The target is the gammaproteobacterial UPF0102 protein SAMN05216578_11261: MVSGRRTLRQISGDQAERHAEQLLLGAGMRLLARNYRCKQGELDLVMRDADTVVFVEVRYRRRDLWGDAAETVDWRKQKRVIAAAHHYLLTHPHLANQPCRFDVIAAIGDPADPASYRWLREAFTC

The starting design is an 84-residue minibinder: EPVRASDFSPEDKRRAYRNAAFRESVRLERNGKTGENLREAAAFLDAVARLLQGRTVEEVARRSSPETGRRANDFLLRFRRSRQ

Computed backbone of the complex, before any changes:
């Protein structure tokens, strides 16, 4: 029998990232990279908002667990995202002179429902 | 176009400075943490801070260099546009 839970969870995460990308494109941003990975960490989306490089963390959680605690951003994850952003800029020197920002798009519940998404602009700083 | 400190909220001044510091950390990693590169980074961050305090680009240029003054001014203009 096929493991439906693993497949649905993977599909839900992929849906959340695609929806987040579309939300940001609709806000006038441009896509620079998806799923950037390096030794120090990873970046879900890298976007350009005018002169600003925006590093976006996309979080998807089902509503079946803890409420407010599930929305807390892990400081260790933040450190890894900042380190990956540093590496991204190191390897893209034309972008290193631009301002940057770290945003979170949080999706709780149904990833197909636009009402499940919150865009937290500058959710943490470097 | 000279940047105006009055266009920044107190919070945006703090964010702009942190952003400038992050930019310089990347530049230092790329170019090496030599004494000269560290002095240039410090000069740039000082220039950013002085512009955010209301000093003119000309004042900043006299304390460091015209290039450092222009770099700091251009960075802050770009940062300000990202907040609009």
């Amino acid at each position: 029998m096929v493991s439906g839970r693993r497949t649905l969870r993977q599909i839900s995460g992929d849906q959340a990232e695609r929806h987040a990308e579309q939300l940001l494109l609709g806000a006038g941003m441009r896509l620079l990279a998806r799923n950037y990975r390096c030794k120090q960490g990873e970046l879900d989306l890298v976007m350009r908002d005018a002169d600003t490089v925006v590093f976006v963390e996309v979080r998807y959680r089902r509503r079946d667990l803890w409420g407010d605690a599930a929305e807390t951003v892990d400081w260790r994850k933040q450190k890894r995202v900042i380190a990956a952003a540093h590496h991204y800029l190191l390897t893209h020197p034309h972008l290193a002179n631009q301002p940057c920002r770290f945003d979170v798009i949080a999706a709780i519940g149904d990833p197909a429902d636009p009402a499940s998404y919150r865009w937290l602009r500058e959710a943490f700083t470097c | 176009e000279p940047v105006r400190a009055s266009d920044f909220s107190p919070e945006d001044k703090r964010r702009a400075y942190r952003n400038a510091a992050f930019r310089e950390s990347v530049r230092l990693e790329r170019n090496g943490k030599t004494g000269e590169n560290l002095r240039e980074a410090a000069a740039f961050l000082d220039a950013v801070a002085r512009l955010l305090q209301g000093r003119t680009v000309e004042e900043v240029a006299r304390r460091s260099s015209p290039e450092t003054g222009r770099r700091a001014n251009d960075f802050l203009l770009r940062f300000r546009r990202s907040r609009q």

The binder's first helix lies against a largely nonpolar patch formed by target A85, H86, L89, L90, C100 and C126, and passes target N97. Its fourth helix covers target P99, while binder arginines pair with the target's acidic D51 and E122.

Nothing here is measured: all structures and effects on binding are computed predictions. Each trial makes replacements in the incumbent, the best binder so far.

## Trial 1: R23E

R23E: keep or toss, going by predicted binding? Toss; modelled binding worsens greatly. Binder R23 rests against target N97 and hydrogen-bonds to it, whereas the variant has no reliable placement. A negative charge may be unwelcome beside this target loop's backbone oxygens.

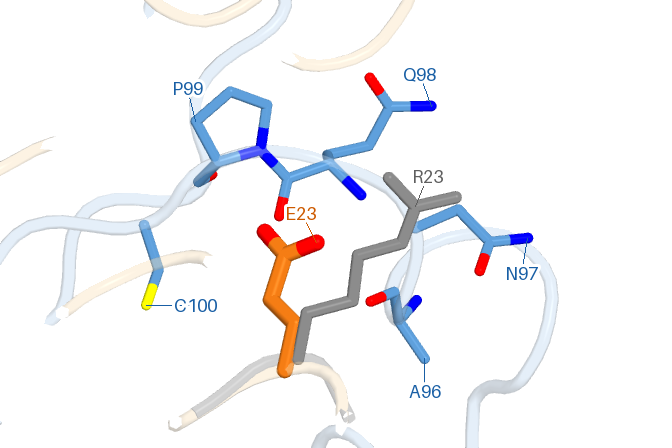
R23E is overlaid on the earlier pose near target A96, N97 and Q98, with the old side chain gray, the new one orange and target residues blue. Here and below, any dashes link polar atoms that lie close in one sampled model; some don't hold up in repeat predictions, and the text doesn't count them.

## Trial 2: F22A

Is F22A expected to enhance or reduce affinity? It is expected to reduce it sharply. The binder's ring nestles among target A85, H86, L89, C100 and C126. Alanine presumably leaves that hydrophobic pocket empty, and no convincing complex forms.

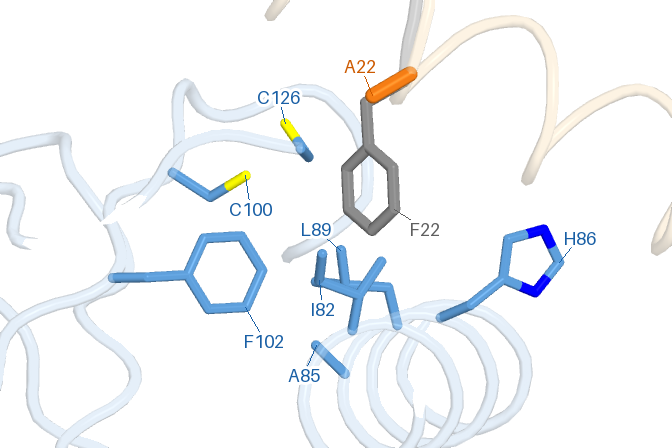
F22A is overlaid on the earlier pose among target A85, H86, L89, C100 and C126.

## Trial 3: R15S, N19H, V26Y

Do R15S, N19H and V26Y make the modelled binder less effective? Yes, predicted binding is far weaker. In the incumbent, R15 pairs with target E122, N19 hydrogen-bonds to the target's C100 backbone, and V26 touches target H86, L89 and L90. The variant cannot be placed reliably; lost charge or added bulk could be responsible.

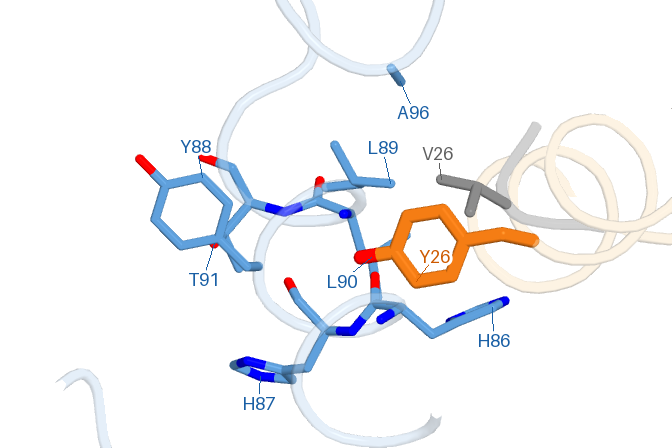
V26Y is overlaid on the earlier pose beside target H86, L89 and L90.

## Trial 4: E29D, F79Y, S82Q

Do E29D, F79Y and S82Q leave predicted binding better or worse than the incumbent's? Worse. Binder D29 and Y79 gain hydrogen bonds to target H86 and E122 respectively, but the shorter D29 misses target L90, and binder Q82 lacks serine's hydrogen bond to target T52. The new polar contacts apparently do not repay the losses.

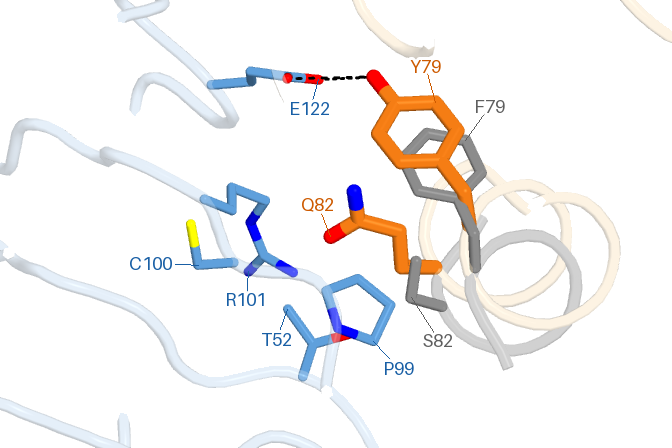
S82Q and F79Y appear with target T52, P99 and E122.

## Trial 5: L38R, D74G

Could you tell me whether L38R and D74G improve computed affinity? Yes, it improves, and both enter the incumbent. Neither position, in binder helices 2 and 4, touches the target consistently before or after, so the contacts do not explain the gain.

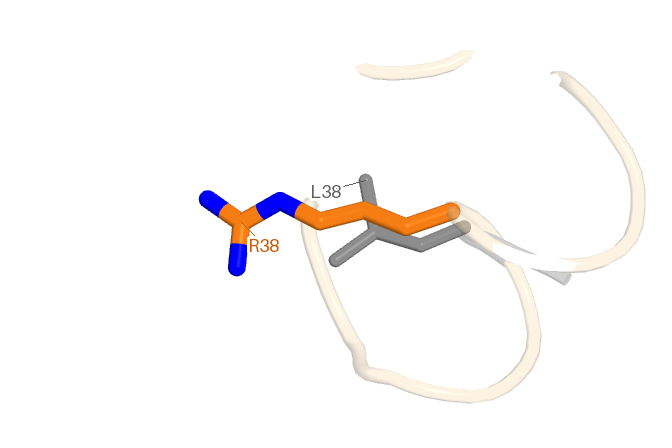
L38R is shown with no target residue near enough to draw.

## Trial 6: N19V, E29Y, F79V

Are N19V, E29Y and F79V likely to strengthen binding? No, they are predicted to weaken it severely, leaving the docking uncertain. Valine cannot reproduce binder N19's side-chain hydrogen bond to target C100, and offers target P99 less surface than binder F79 does. Tyrosine may also fit poorly where binder E29 meets target H86 and L90.

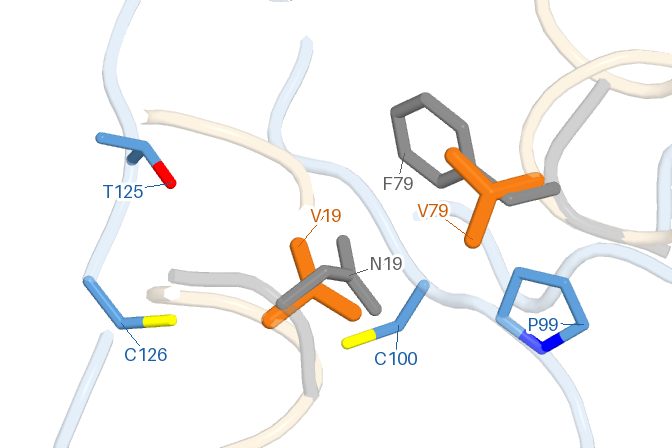
N19V and F79V appear with target P99, C100, T125 and C126.

## Trial 7: S25H, R78M, S82K

S25H, R78M and S82K: keep or toss? Toss; predicted binding falls steeply. Binder H25 still touches target H86, and binder M78 target D51 and P99, but these positions lose their hydrogen bonds to target H86 and N97. Binder position 82 shifts from target T52 to D49, and binder R30 releases the target's L89 backbone. Packing alone seems a poor substitute for these bonds.

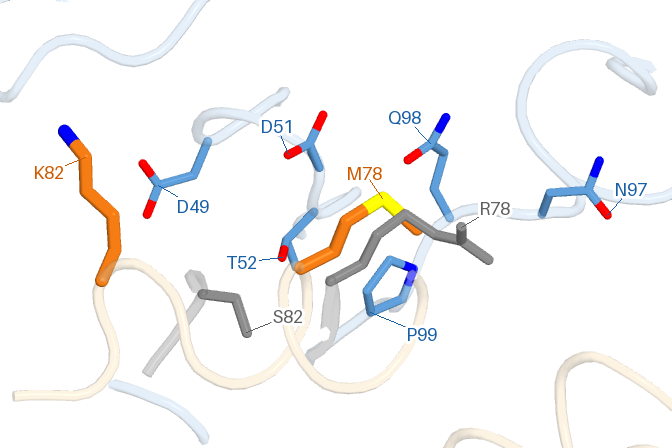
R78M and S82K appear with target D49, D51, T52, N97 and P99.

## Trial 8: R15K, E29N, R78K

Should we expect R15K, E29N and R78K to raise or lower affinity? The prediction is lower. Binder K15 preserves the salt bridge to target E122. Binder N29 hydrogen-bonds to target H86 but, like aspartate earlier, misses target L90, while binder K78 bonds to target Q98 instead of the N97 backbone. Either shift could account for the decline.

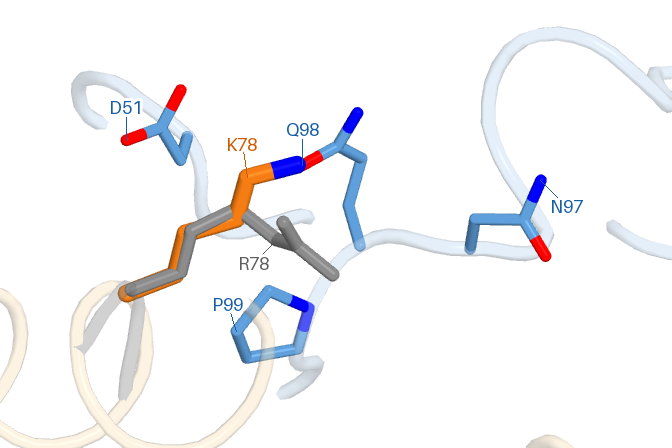
R78K appears with target D51, N97, Q98 and P99.

## Trial 9: R23H, V26H

Do R23H and V26H render the binder less effective in the model? Yes, much less, with no dependable binding position. The incumbent's R23 touches target N97, and its V26 sits against target H86, L89 and L90. As in trial 3, a ring may crowd the valine's place, though neither trial isolates that effect.

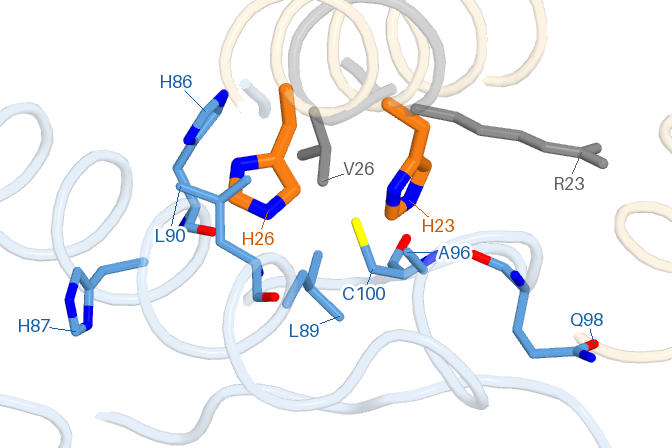
V26H and R23H are overlaid on the earlier pose near target H86, L89, L90 and A96.

## Trial 10: R27L

Does R27L leave modelled binding better or worse? Neither; it looks about equal, so the incumbent keeps R27. Leucine gives up a hydrogen bond to target N97 and only grazes that loop. Binder R23 gains a bond to the same residue, perhaps compensating, although binder R30 loses its bond to target L89.

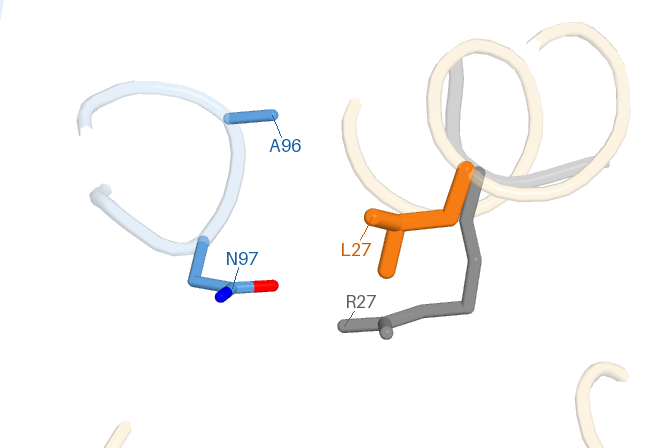
R27L appears beside target A96 and N97.

## Trial 11: R15E, N19V, F75S

Would you kindly say whether R15E, N19V and F75S improve predicted affinity? No, it drops heavily, and no trustworthy complex emerges. Binder E15 would face the like-charged target E122, valine again removes the hydrogen bond to target C100, and serine takes a ring away from target P99. Each is a plausible cost.

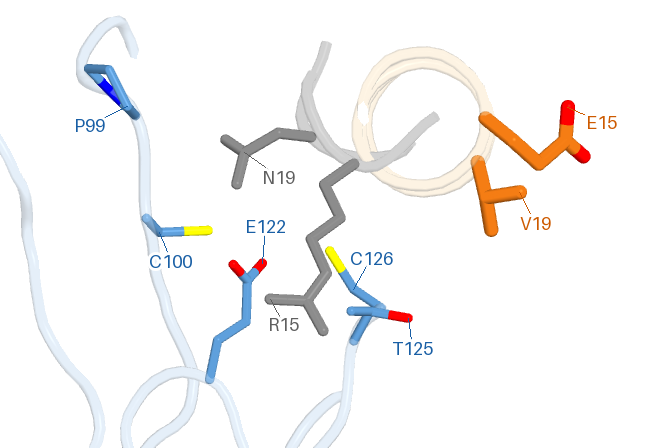
N19V and R15E are overlaid on the earlier pose near target C100, E122 and T125.

## Trial 12: R15N, F22T, E29W

Are R15N, F22T and E29W likely to tighten binding? No, much weaker binding is expected, with the binder's position unresolved. Shrinking binder F22 is a natural suspect after trial 2, but the variant also removes a charge facing target E122 and puts a large ring by target H86 and L90.

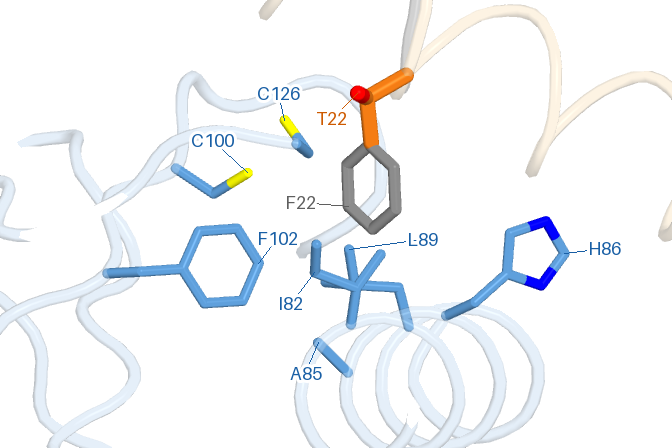
F22T is overlaid on the earlier pose among target I82, A85, H86, L89 and C100.

## Trial 13: R15W, R78K

R15W with R78K: keep or toss? Toss; computed binding worsens. Binder W15 lies against target E122 and T125 but cannot form a salt bridge. Binder K78 again trades the target's N97 backbone for Q98. That trade accompanies a decline for the second time, which is suggestive without isolating it.

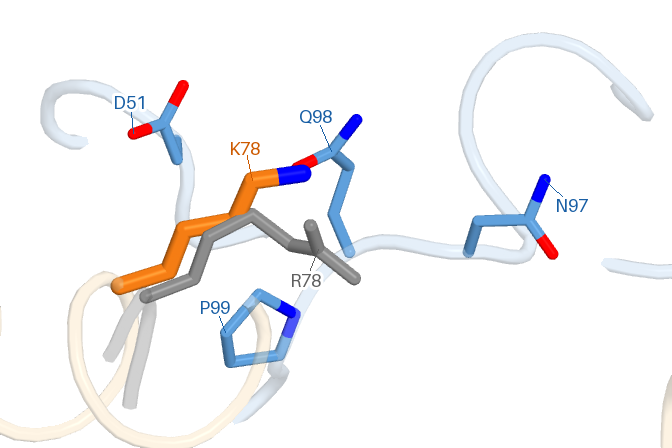
R78K is shown among target D51, N97, Q98 and P99.

## Trial 14: S25Q, E29I

Are S25Q and E29I expected to be affinity-enhancing or affinity-reducing? Strongly reducing, according to a prediction that yields no settled arrangement. The incumbent's S25 hydrogen-bonds to target H86, and its E29 lies along target H86 and L90. A longer side chain at 25 or a branched one at 29 may disturb this fit.

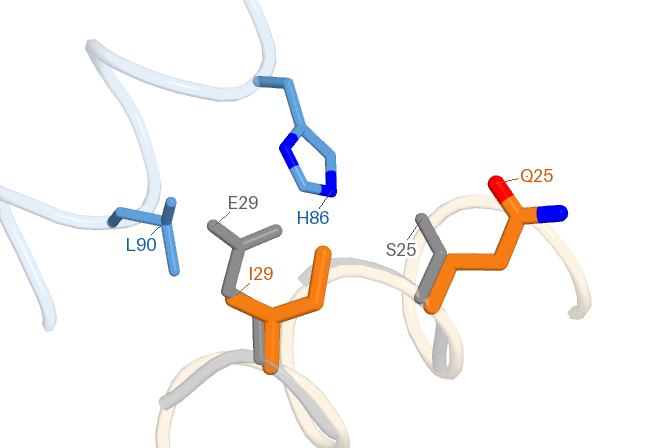
E29I and S25Q appear with target H86 and L90.

## Trial 15: R23K, E29Y, R78A

Do R23K, E29Y and R78A make predicted binding less effective? Yes, by a wide margin, and the docking is unreliable. Alanine probably cannot span binder R78's contacts with target D51, N97 and P99. Tyrosine near target H86 and lysine near target N97 may contribute too.

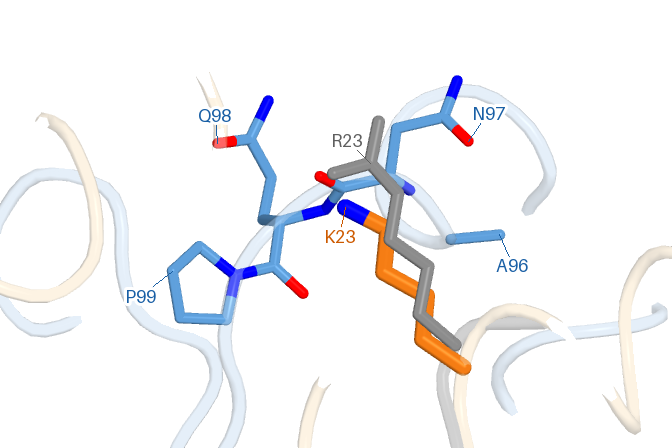
R23K is overlaid on the earlier pose beside target A96, N97, Q98 and P99.

## Trial 16: R15Y, E29F, F79M

With R15Y, E29F and F79M, is modelled binding better or worse than the incumbent's? Far worse, without a credible bound structure. The binder loses a positive charge by target E122 and a ring on target P99. Once more an aromatic at binder position 29 accompanies a large decline, though always alongside other replacements.

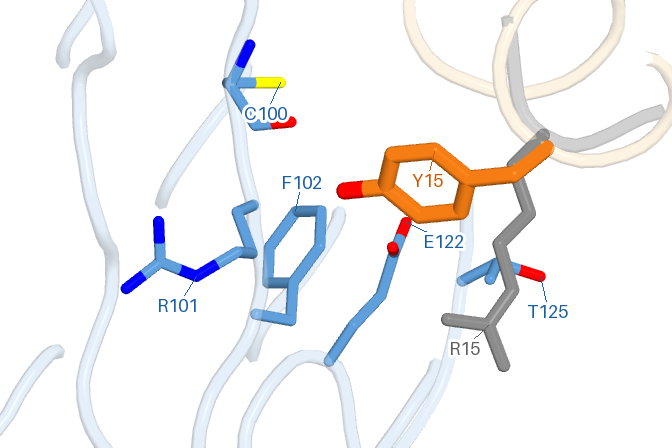
R15Y is overlaid on the earlier pose near target R101, E122 and T125.

## Trial 17: R15K, R23Q, G69A

May I ask whether R15K, R23Q and G69A improve predicted affinity? Yes, it improves, and all three join the incumbent. Binder K15 retains the salt bridge to target E122 and reaches target T125. Binder Q23 touches target A96 and N97 and hydrogen-bonds to their backbone, although binder N19 stops packing against target C100. Binder A69 has no lasting target contact but might stabilize helix 4. The credit cannot be divided among them.

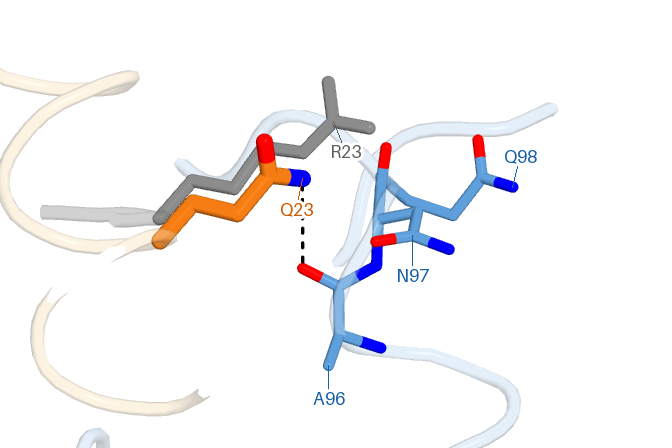
R23Q appears with target A96, N97 and Q98.

## Trial 18: Q23L

Is Q23L likely to strengthen binding? Yes, predicted binding strengthens, and the replacement is kept. Leucine forgoes glutamine's hydrogen bonds but stays against target A96. Elsewhere, binder F75 and F79 gain contact with target P99 and binder R78 with target D51, while binder R18 loses its hydrogen bond to target T125. Nonpolar packing here may let helix 4 seat better.

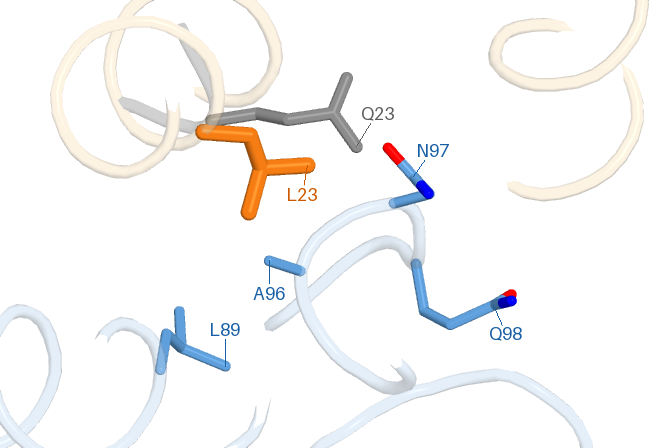
Q23L appears with target L89, A96, N97 and Q98.

## The resulting design

The best design carries R15K, R23L, L38R, G69A and D74G, and is predicted to bind far better than the start: EPVRASDFSPEDKRKAYRNAAFLESVRLERNGKTGENRREAAAFLDAVARLLQGRTVEEVARRSSPETARRANGFLLRFRRSRQ

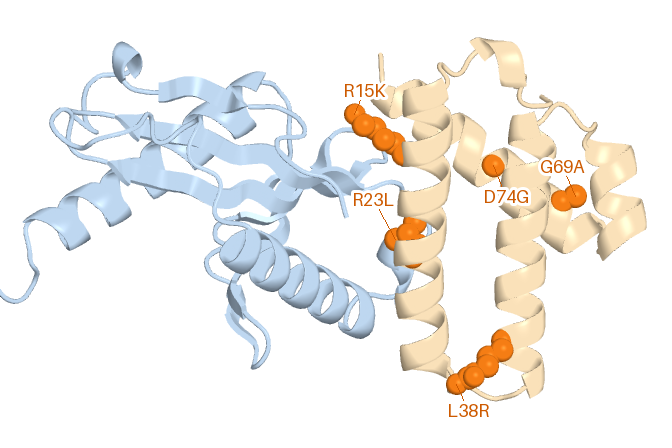
The final complex shows the target in pale blue and the binder in pale orange, with side chains that differ from the start as orange spheres.

## What this target wants

The predictions favor a hydrophobic centre, with binder F22 filling the pocket around target A85, H86, L89 and C100. At binder position 23, leucine against target A96 does best, so neither a positive charge nor a hydrogen bond seems necessary there. Single replacements argue against alanine at 22 and glutamate at 23, while position 27 tolerates leucine.

The remaining preferences come from combined replacements and are less certain. On helix 1, the predictions favor lysine or arginine at 15 for target E122, N19 for the target's C100 backbone, small polar S25 for target H86, and compact V26 with long, unbranched E29 against target H86 and L90. On helix 4, they favor the F75 and F79 rings over target P99, and R78 reaching the target's N97 backbone. Replacements away from the interface can also help. The predictions discourage rings at binder positions 26 and 29, losing the positive charge at 15, and giving up the hydrogen bonds that binder N19 and R78 make to the target's backbone.